The target is an Hsp20/alpha crystallin family protein.

Target sequence: MSEMANVEDKEEIKEIEEKSVKRVLIPEICMYDNKESTGYIMEVILPGVEKEDVKVKMNKDNLVIYGESDNIKYGGVFQLCCPVDHENAKSTYNNGLLKIEVPYIDELKDIIEVKIE

Starting nanobody (VHH), numbered sequentially rather than by an antibody scheme: EVQVVESGGGLVQPGGSLRLSCAASGFTEPFSSFHVGWYRQAPGNQHERVAIITAGGITNYPDSVKGRFTISRDNAKNTGYLQMNSLKSEDTAVYYCAALLLGFGFLAYWGQGTQVTVSS

Structure prediction before any mutation:
Amino acid sequence: MSEMANVEDKEEIKEIEEKSVKRVLIPEICMYDNKESTGYIMEVILPGVEKEDVKVKMNKDNLVIYGESDNIKYGGVFQLCCPVDHENAKSTYNNGLLKIEVPYIDELKDIIEVKIE
Amino acid sequence: EVQVVESGGGLVQPGGSLRLSCAASGFTEPFSSFHVGWYRQAPGNQHERVAIITAGGITNYPDSVKGRFTISRDNAKNTGYLQMNSLKSEDTAVYYCAALLLGFGFLAYWGQGTQVTVSS
């Protein structure tokens, strides 16, 4: 048998084994209005991922989730139906559950009646 | 099941106005629990959101229609509206209403669309 497989072949096989691709999954997400109906609450399931290995990015229309464990990579881009004030997003992470709270953009939030004199 | 029917489309000259209606029926949840969105699609393009009103009444518009389009809703009539003013040829599209219920992602109930044509 090719016990004398050339050294280049053996090193190549080792590099492939060391570079084996982790499974890539889209994380499960549940979204609902907060109690005041002023923003989203979003819950993202990332089993087996440590807090330090979670990345959350947002703009007004998108949520981007990245997470990685020894065996699995999680990645997802989630379009939001209602634009959000992403600069005021808050998140917490506990045991594989990422919870994000973010207000909707409300362009009329500070509108007041101007008296006509 | 939720059924969504658009009306009010038609042919209008540039600078004109149209008011679209979105009548919802057959839903298990109250209409007041839904977000209402208006979307449009011209041939060869993807859907573009042109207005959304949340269940709580917060509205948003893309820059392409801001100041010209106004979304509103009448929960007592289970109806959403899109007032389109100062119409341009670029607004020519099929307009769709969607009733959106959040949950596992969100659940969208789409109408079949109404044609809006802005042409001189």

All structures and outcomes here are computed predictions, not measurements of binding.

## Step 1: Position 104

The starting design is the first reference, and edits carry forward only when a variant scores above the reference and replaces it. F104L shrinks a CDR3 phenylalanine that lies against target Glu28. The variant scores about level, so Phe104 stays. Leucine contacts target Cys30 instead, apparently trading one modest contact for another.

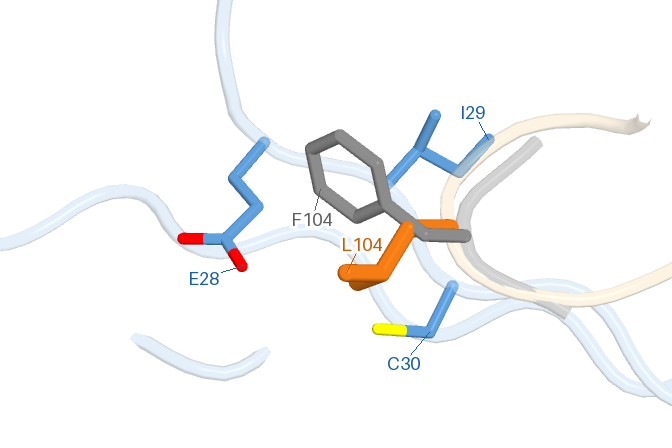
F104L near target Glu28, Ile29 and Cys30, with the old side chain gray, the new one orange and target residues blue. The close-ups each come from a single predicted structure, whose polar contacts are dashed; the discussion ignores those that don't recur across predictions.

## Step 2: Positions 52, 54 and 60

I52L+T54V+N60E alters CDR2. Ile52 rests on target Cys81 and Cys82, and Thr54 on target Cys82 and Tyr104. Asn60 touches target Pro83 and hydrogen-bonds to the Ile105 backbone. The modelled interaction gets weaker. No reliable binding pose emerges, so contacts cannot identify the cause.

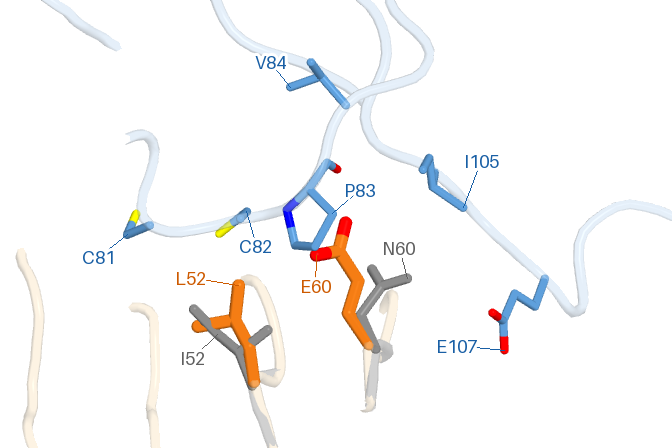
N60E and I52L, overlaid on the reference pose, near target Cys81, Cys82, Pro83 and Ile105.

## Step 3: Positions 54, 60 and 106

T54A+N60F+F106Q trims Thr54, which contacts target Cys82 and Tyr104, puts a ring beside target Pro83, and replaces the phenylalanine on target Cys81 with an amide. This variant scores below the reference. Its placement is uncertain, and the three effects cannot be separated.

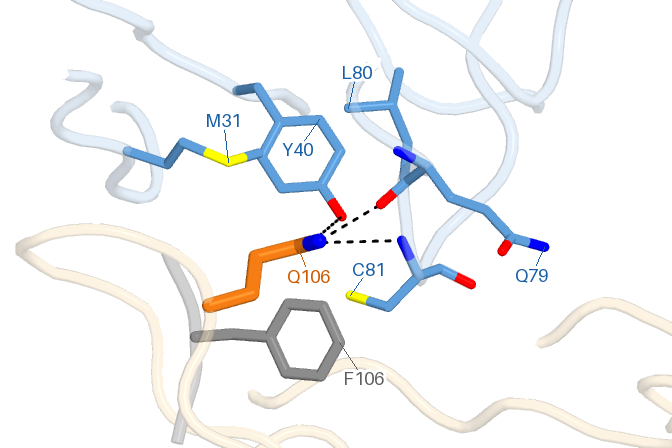
F106Q with target Met31, Tyr40, Gln79, Leu80 and Cys81.

## Step 4: Positions 58, 102 and 105

I58H+L102F+G105R replaces Ile58, which lies on target Tyr104 and Asp106, and Leu102, which lies on target Tyr32 and Tyr40. Gly105 only grazes target Ile29 and Met31. The result is a weaker modelled interaction, without a dependable pose. All three residues grow, so crowding is one possible cause.

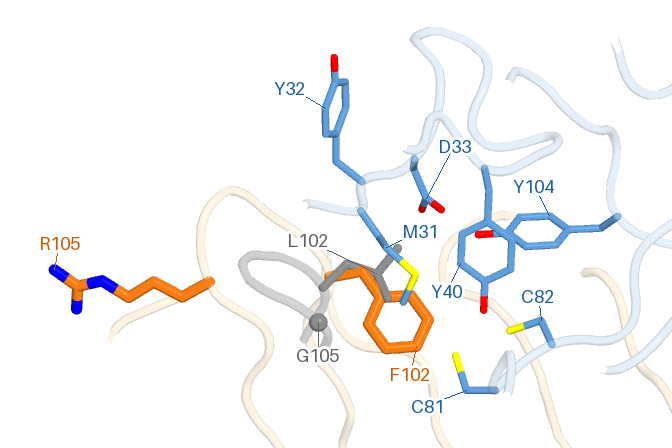
L102F and G105R, overlaid on the reference pose, near target Met31, Tyr32 and Tyr40.

## Step 5: Position 60

N60Y puts an aromatic ring where asparagine touches target Pro83 and hydrogen-bonds to the Ile105 backbone. The variant scores far above the reference and takes its place.

Tyr60 lies against both target Pro83 and Ile105, without that hydrogen bond. Binder Phe106 gains contact with target Gln79, while binder Arg49 and Ile52 lose contacts with target Cys81. Covering two nonpolar residues with a broad ring probably outweighs these losses.

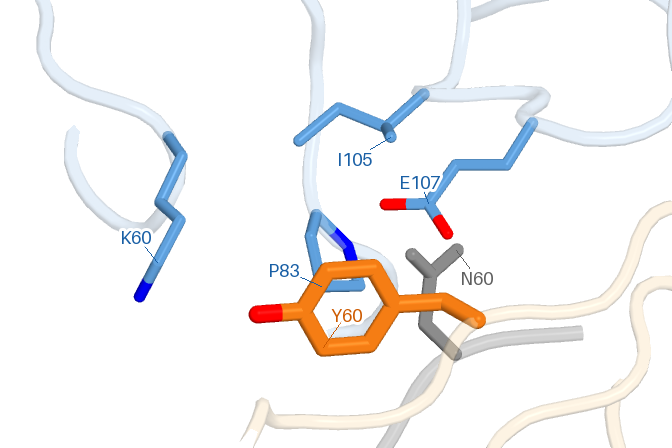
N60Y with target Lys60, Pro83, Ile105 and Glu107.

## Step 6: Positions 55, 105 and 106

A55K+G105E+F106Y adds charges at Ala55, which brushes target Asp33, and Gly105, beside target Ile29 and Met31. It also adds a hydroxyl to the ring on target Gln79, Leu80 and Cys81. The modelled interaction gets much weaker.

Lys55 reaches target Asp33, and Glu105 pairs backbones with target Gln79. However, Tyr106 has no stable contact, and binder Leu102 leaves target Tyr32 and Tyr40. CDR3 seems to shift, losing packing that new hydrogen bonds do not repay.

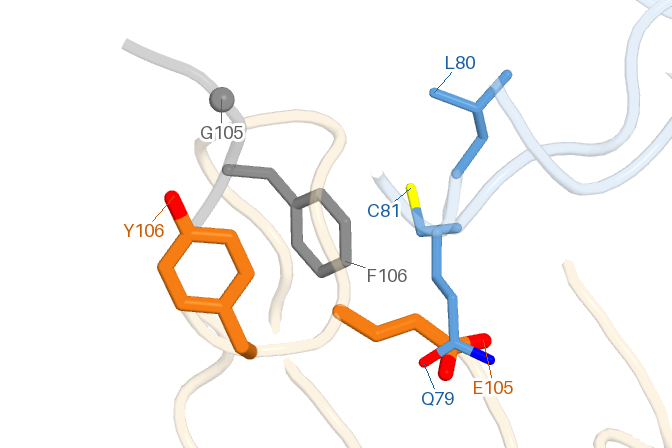
G105E and F106Y near target Gln79, Leu80 and Cys81, with the old binder overlaid on the new pose.

## Step 7: Positions 52, 100 and 106

I52W+L100M+F106I reshapes the residues around the target's adjacent cysteines: binder Ile52 touches Cys82, while binder Leu100 and Phe106 touch Cys81. The variant scores far below the reference and cannot be placed reliably. Tryptophan may be too bulky here, although it is not tested alone.

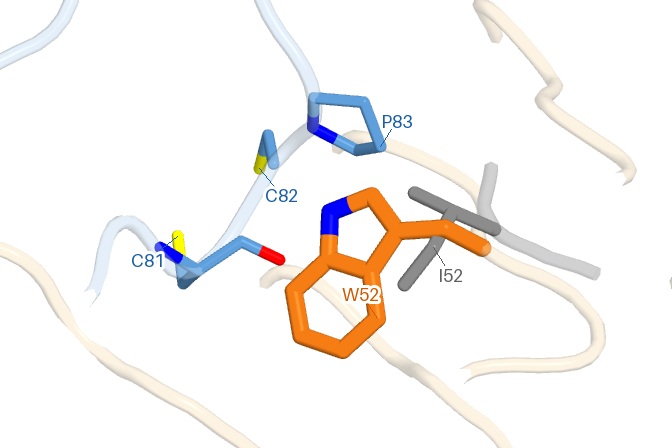
I52W with target Cys81, Cys82 and Pro83.

## Step 8: Positions 56, 102 and 103

G56S+L102T+G103I changes Gly56, which skims target Ser37, and Leu102, which contacts target Met31, Tyr32 and Tyr40. Gly103 shares a backbone hydrogen bond with target Met31. A much weaker modelled interaction follows, with no trustworthy pose. Threonine offers less nonpolar surface, and replacing glycines restricts the backbone; either could contribute.

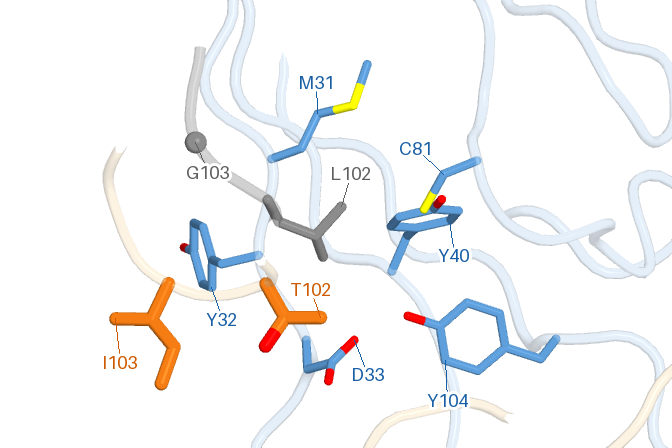
L102T and G103I, overlaid on the reference pose, near target Met31, Tyr32 and Tyr40.

## Step 9: Positions 58, 104 and 106

I58R+F104V+F106Q puts a charge where Ile58 meets target Thr38, Tyr104 and Asp106. It also removes two rings, one grazing target Ile29 and one covering target Gln79 to Cys81. The design scores far below the reference.

Val104 touches target Cys30, and Gln106 bonds to the target's Gln79 backbone. Arg58 makes only glancing contacts, binder His35 loses its hydrogen bond to target Tyr104, and binder Ile52 leaves target Cys82. Disruption of this patch may explain the drop.

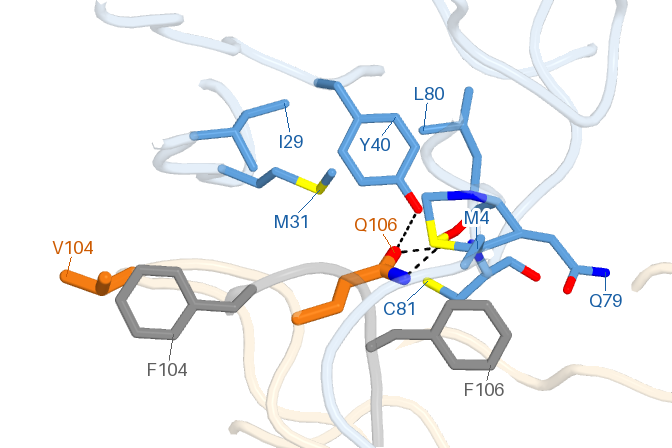
F106Q and F104V with target Ile29, Met31, Tyr40, Gln79 and Cys81.

## Step 10: Position 56

G56Y places a large ring on a CDR2 glycine that hardly reaches target Ser37. The modelled interaction gets much weaker, and no convincing pose remains. The loop probably needs either the space or the backbone angles that glycine allows. A residue with little contact is not necessarily free to change.

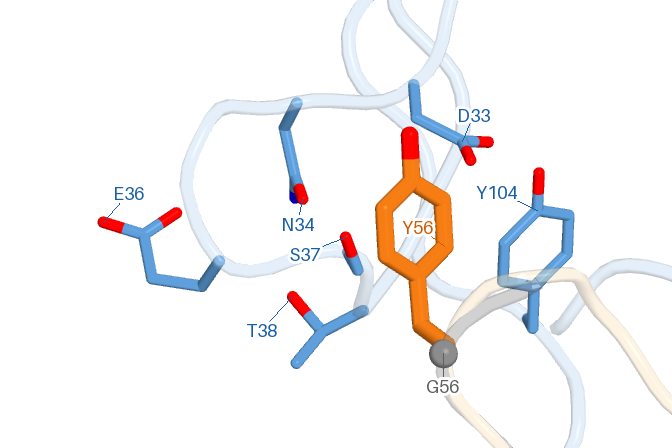
G56Y, overlaid on the reference pose, near target Asp33, Ser37 and Thr38.

## Step 11: Position 60

Y60H puts a smaller, more polar ring against target Pro83 and Ile105. It scores below the reference. Histidine keeps both contacts, and binder Gly105 gains a backbone hydrogen bond with target Ile29, so the contacts alone do not explain the loss. Tyrosine may simply cover the nonpolar surface better.

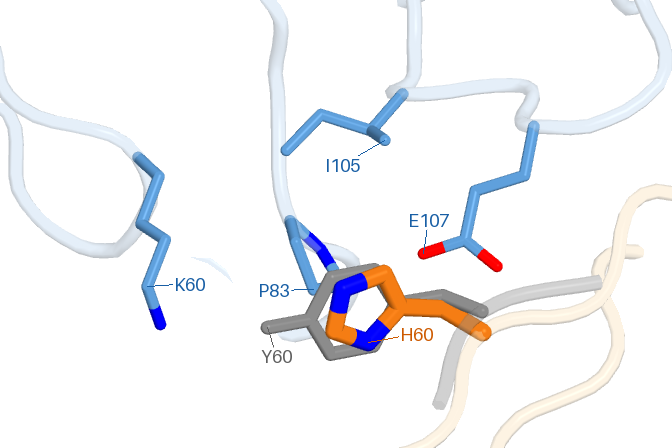
Y60H with target Lys60, Pro83, Ile105 and Glu107.

## Step 12: Position 104

F104S swaps a ring that only brushes target Ile29 for a small polar group. The modelled interaction is essentially unchanged. Serine makes the same faint contact, which suggests, as in step 1, that this ring contributes little.

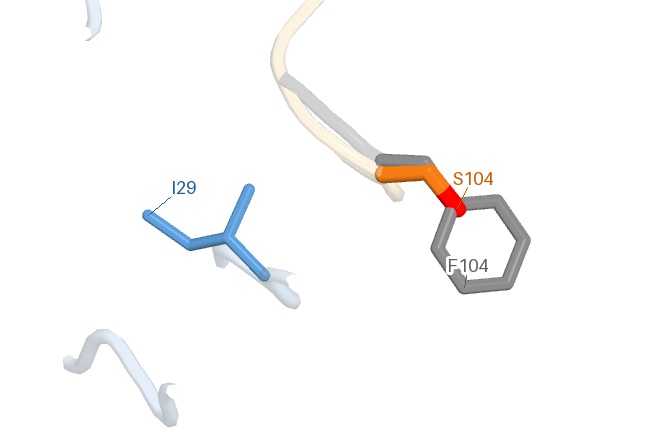
F104S beside target Ile29.

## Step 13: Position 106

F106Q, now alone, replaces the ring on target Gln79, Leu80 and Cys81. The variant scores on a par with the reference, so Phe106 stays.

Glutamine fits against target Met31, Leu80 and Cys81, and hydrogen-bonds to target Tyr40 and the Gln79 and Cys81 backbones. These bonds plausibly offset the lost ring and the cost of taking an amide out of water. The losses in steps 3 and 9 therefore probably involve the accompanying edits.

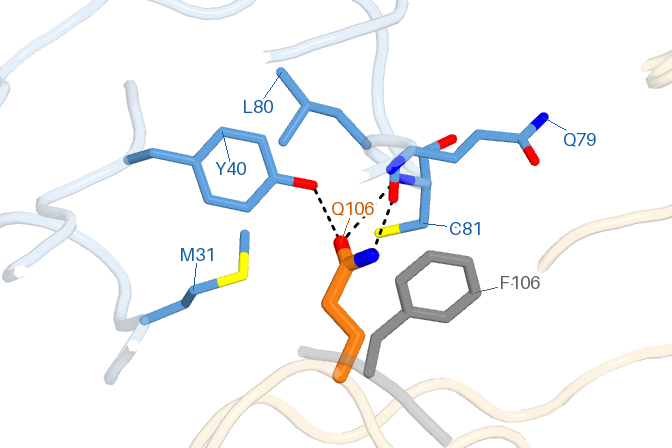
F106Q with target Met31, Tyr40, Gln79, Leu80 and Cys81.

## Step 14: Position 103

G103W adds the largest side chain to the glycine whose backbone pairs with target Met31. This scores far below the reference, with no reliable pose. Backbone pairing requires a close approach, which tryptophan likely obstructs.

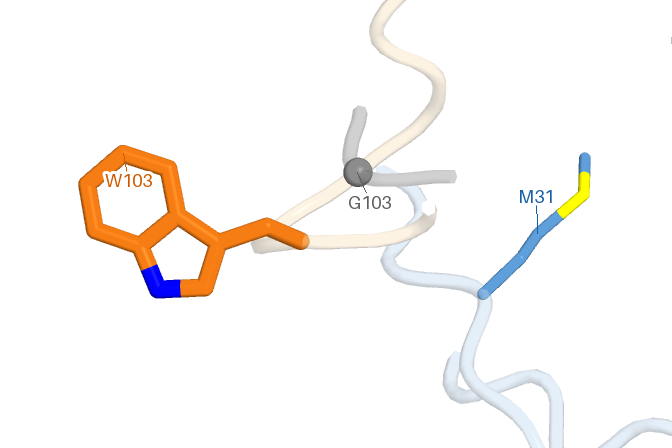
G103W beside target Met31.

## Step 15: Positions 104, 106 and 108

F104R+F106E+A108Y changes Phe104, which grazes target Ile29, Phe106, which covers target Gln79 to Cys81, and Ala108, which has no lasting contact. The modelled interaction gets stronger, and all three edits enter the reference.

Arg104 forms a salt bridge with target Glu28. Glu106 lies against target Met31, Leu80 and Cys81, bonding to target Tyr40 and the Cys81 backbone, while Tyr108 brushes that cysteine. Binder Arg49 gains hydrogen bonds to the target backbone at Leu80 and Cys81, as does binder Gly105 at target Ile29. This wider polar network may explain the gain, but no single edit can be credited.

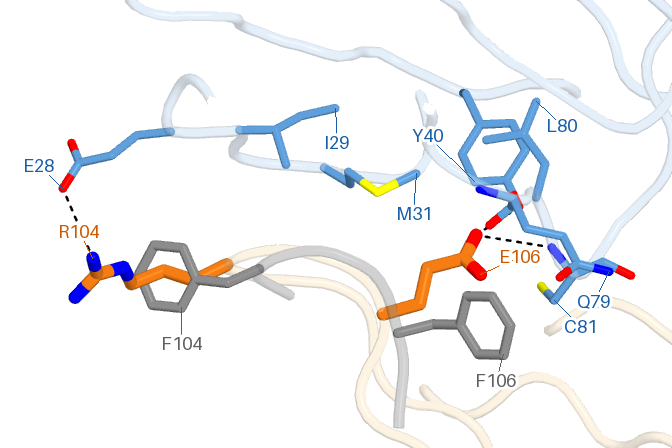
F106E and F104R with target Glu28, Met31, Tyr40, Leu80 and Cys81.

## Step 16: Position 100

L100I moves the branch point of a side chain resting on target Cys81. The variant scores above the reference and replaces it. Ile100 touches the same cysteine, so the contacts offer no clear explanation. Branching nearer the backbone may improve the fit or steady CDR3.

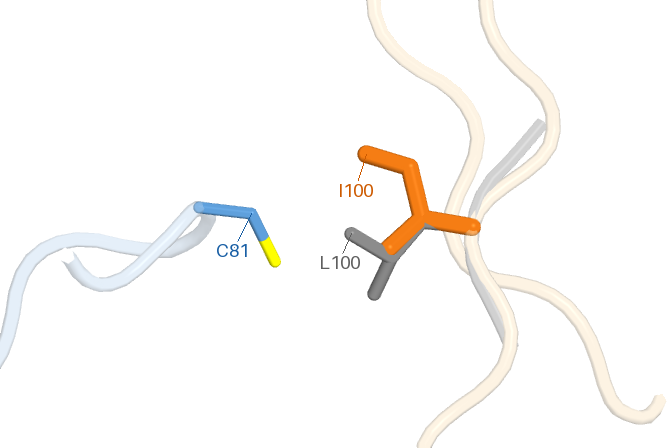
L100I beside target Cys81.

## Step 17: Positions 54, 58 and 104

T54L+I58R+R104Y alters Thr54, on target Cys82 and Tyr104, and Ile58, on target Thr38, Tyr104 and Asp106. In this reference, binder Arg104 only skims target Ile29. The modelled interaction becomes much weaker.

Leu54 keeps its neighbours and binder Tyr104 meets target Cys30. Arg58 sits loosely, however, and binder His35 again loses its bond to target Tyr104. The parallel with step 9 points to I58R, though neither step isolates it.

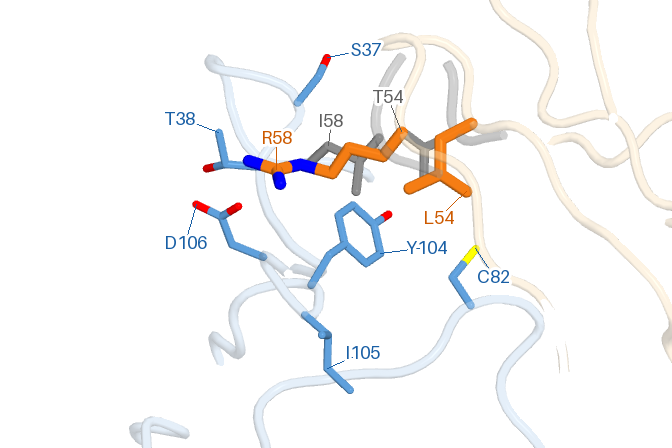
I58R and T54L with target Thr38, Cys82, Tyr104 and Asp106.

## Step 18: Position 106

E106Q neutralizes the glutamate that bonds to target Tyr40 and the Cys81 backbone. The two designs score about the same, and Glu106 stays. Glutamine keeps those bonds and adds one to the target's Gln79 backbone, while binder Tyr60 loses a bond to target Lys60. Shape and hydrogen bonding seem to matter more here than negative charge.

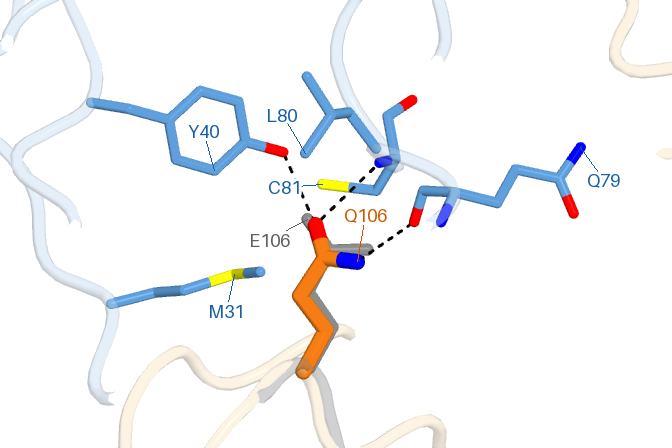
E106Q with target Met31, Tyr40, Gln79, Leu80 and Cys81.

## Step 19: Positions 100, 102 and 106

I100P+L102T+E106K changes Ile100 on target Cys81, Leu102 on target Met31, Tyr32 and Tyr40, and Glu106, which bonds to target Tyr40 and Cys81. The variant scores far below the reference, and its pose is unresolved. A constrained backbone, reduced packing and a reversed charge could each play a part.

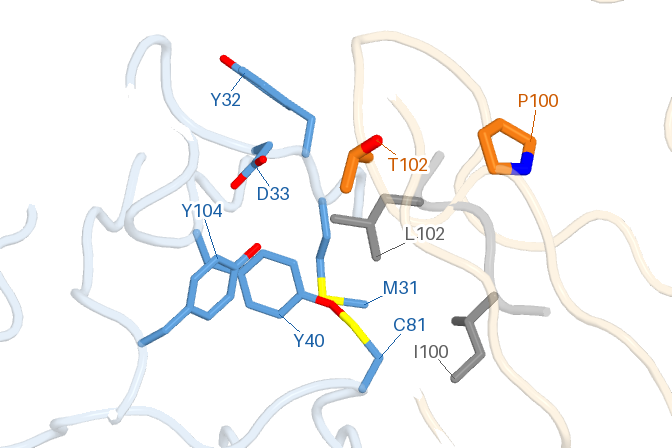
L102T and I100P with target Met31, Tyr32, Tyr40 and Cys81.

## What the predictions favor

The best design is the reference from step 16, carrying N60Y+L100I+F104R+F106E+A108Y. It scores far above the start, and its interface is predicted with confidence.

Final sequence: EVQVVESGGGLVQPGGSLRLSCAASGFTEPFSSFHVGWYRQAPGNQHERVAIITAGGITYYPDSVKGRFTISRDNAKNTGYLQMNSLKSEDTAVYYCAAILLGRGELYYWGQGTQVTVSS

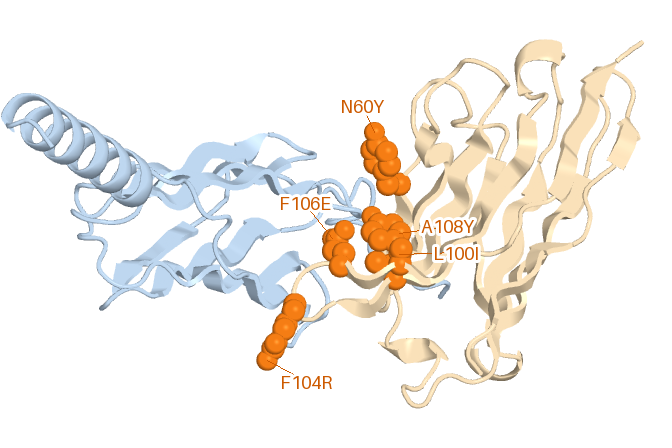
The final complex, with the target pale blue, the binder pale orange and side chains that differ from the start as orange spheres.

The predictions favor a binder that encloses target Cys81, Cys82 and Pro83 and bonds to nearby exposed backbone. The clearest preferences are tyrosine at binder position 60, over target Pro83, and isoleucine at 100, against target Cys81. Binder Ile52, Thr54, Ile58 and Leu102 supply compact, uncharged packing, although they are changed only in combinations. Binder His35, Arg49 and Lys66, never varied, provide polar partners for target Tyr104, Asp61 and Glu107 respectively.

At binder position 106, glutamate or glutamine can bond to target Tyr40 and the adjacent backbone, while position 104 accepts varied side chains. The predictions favor keeping glycine at 56 and 103, and less certainly at 105. They argue against bulk at those glycines, and against combinations that put arginine at 58 or pull Leu102 away from target Tyr32 and Tyr40.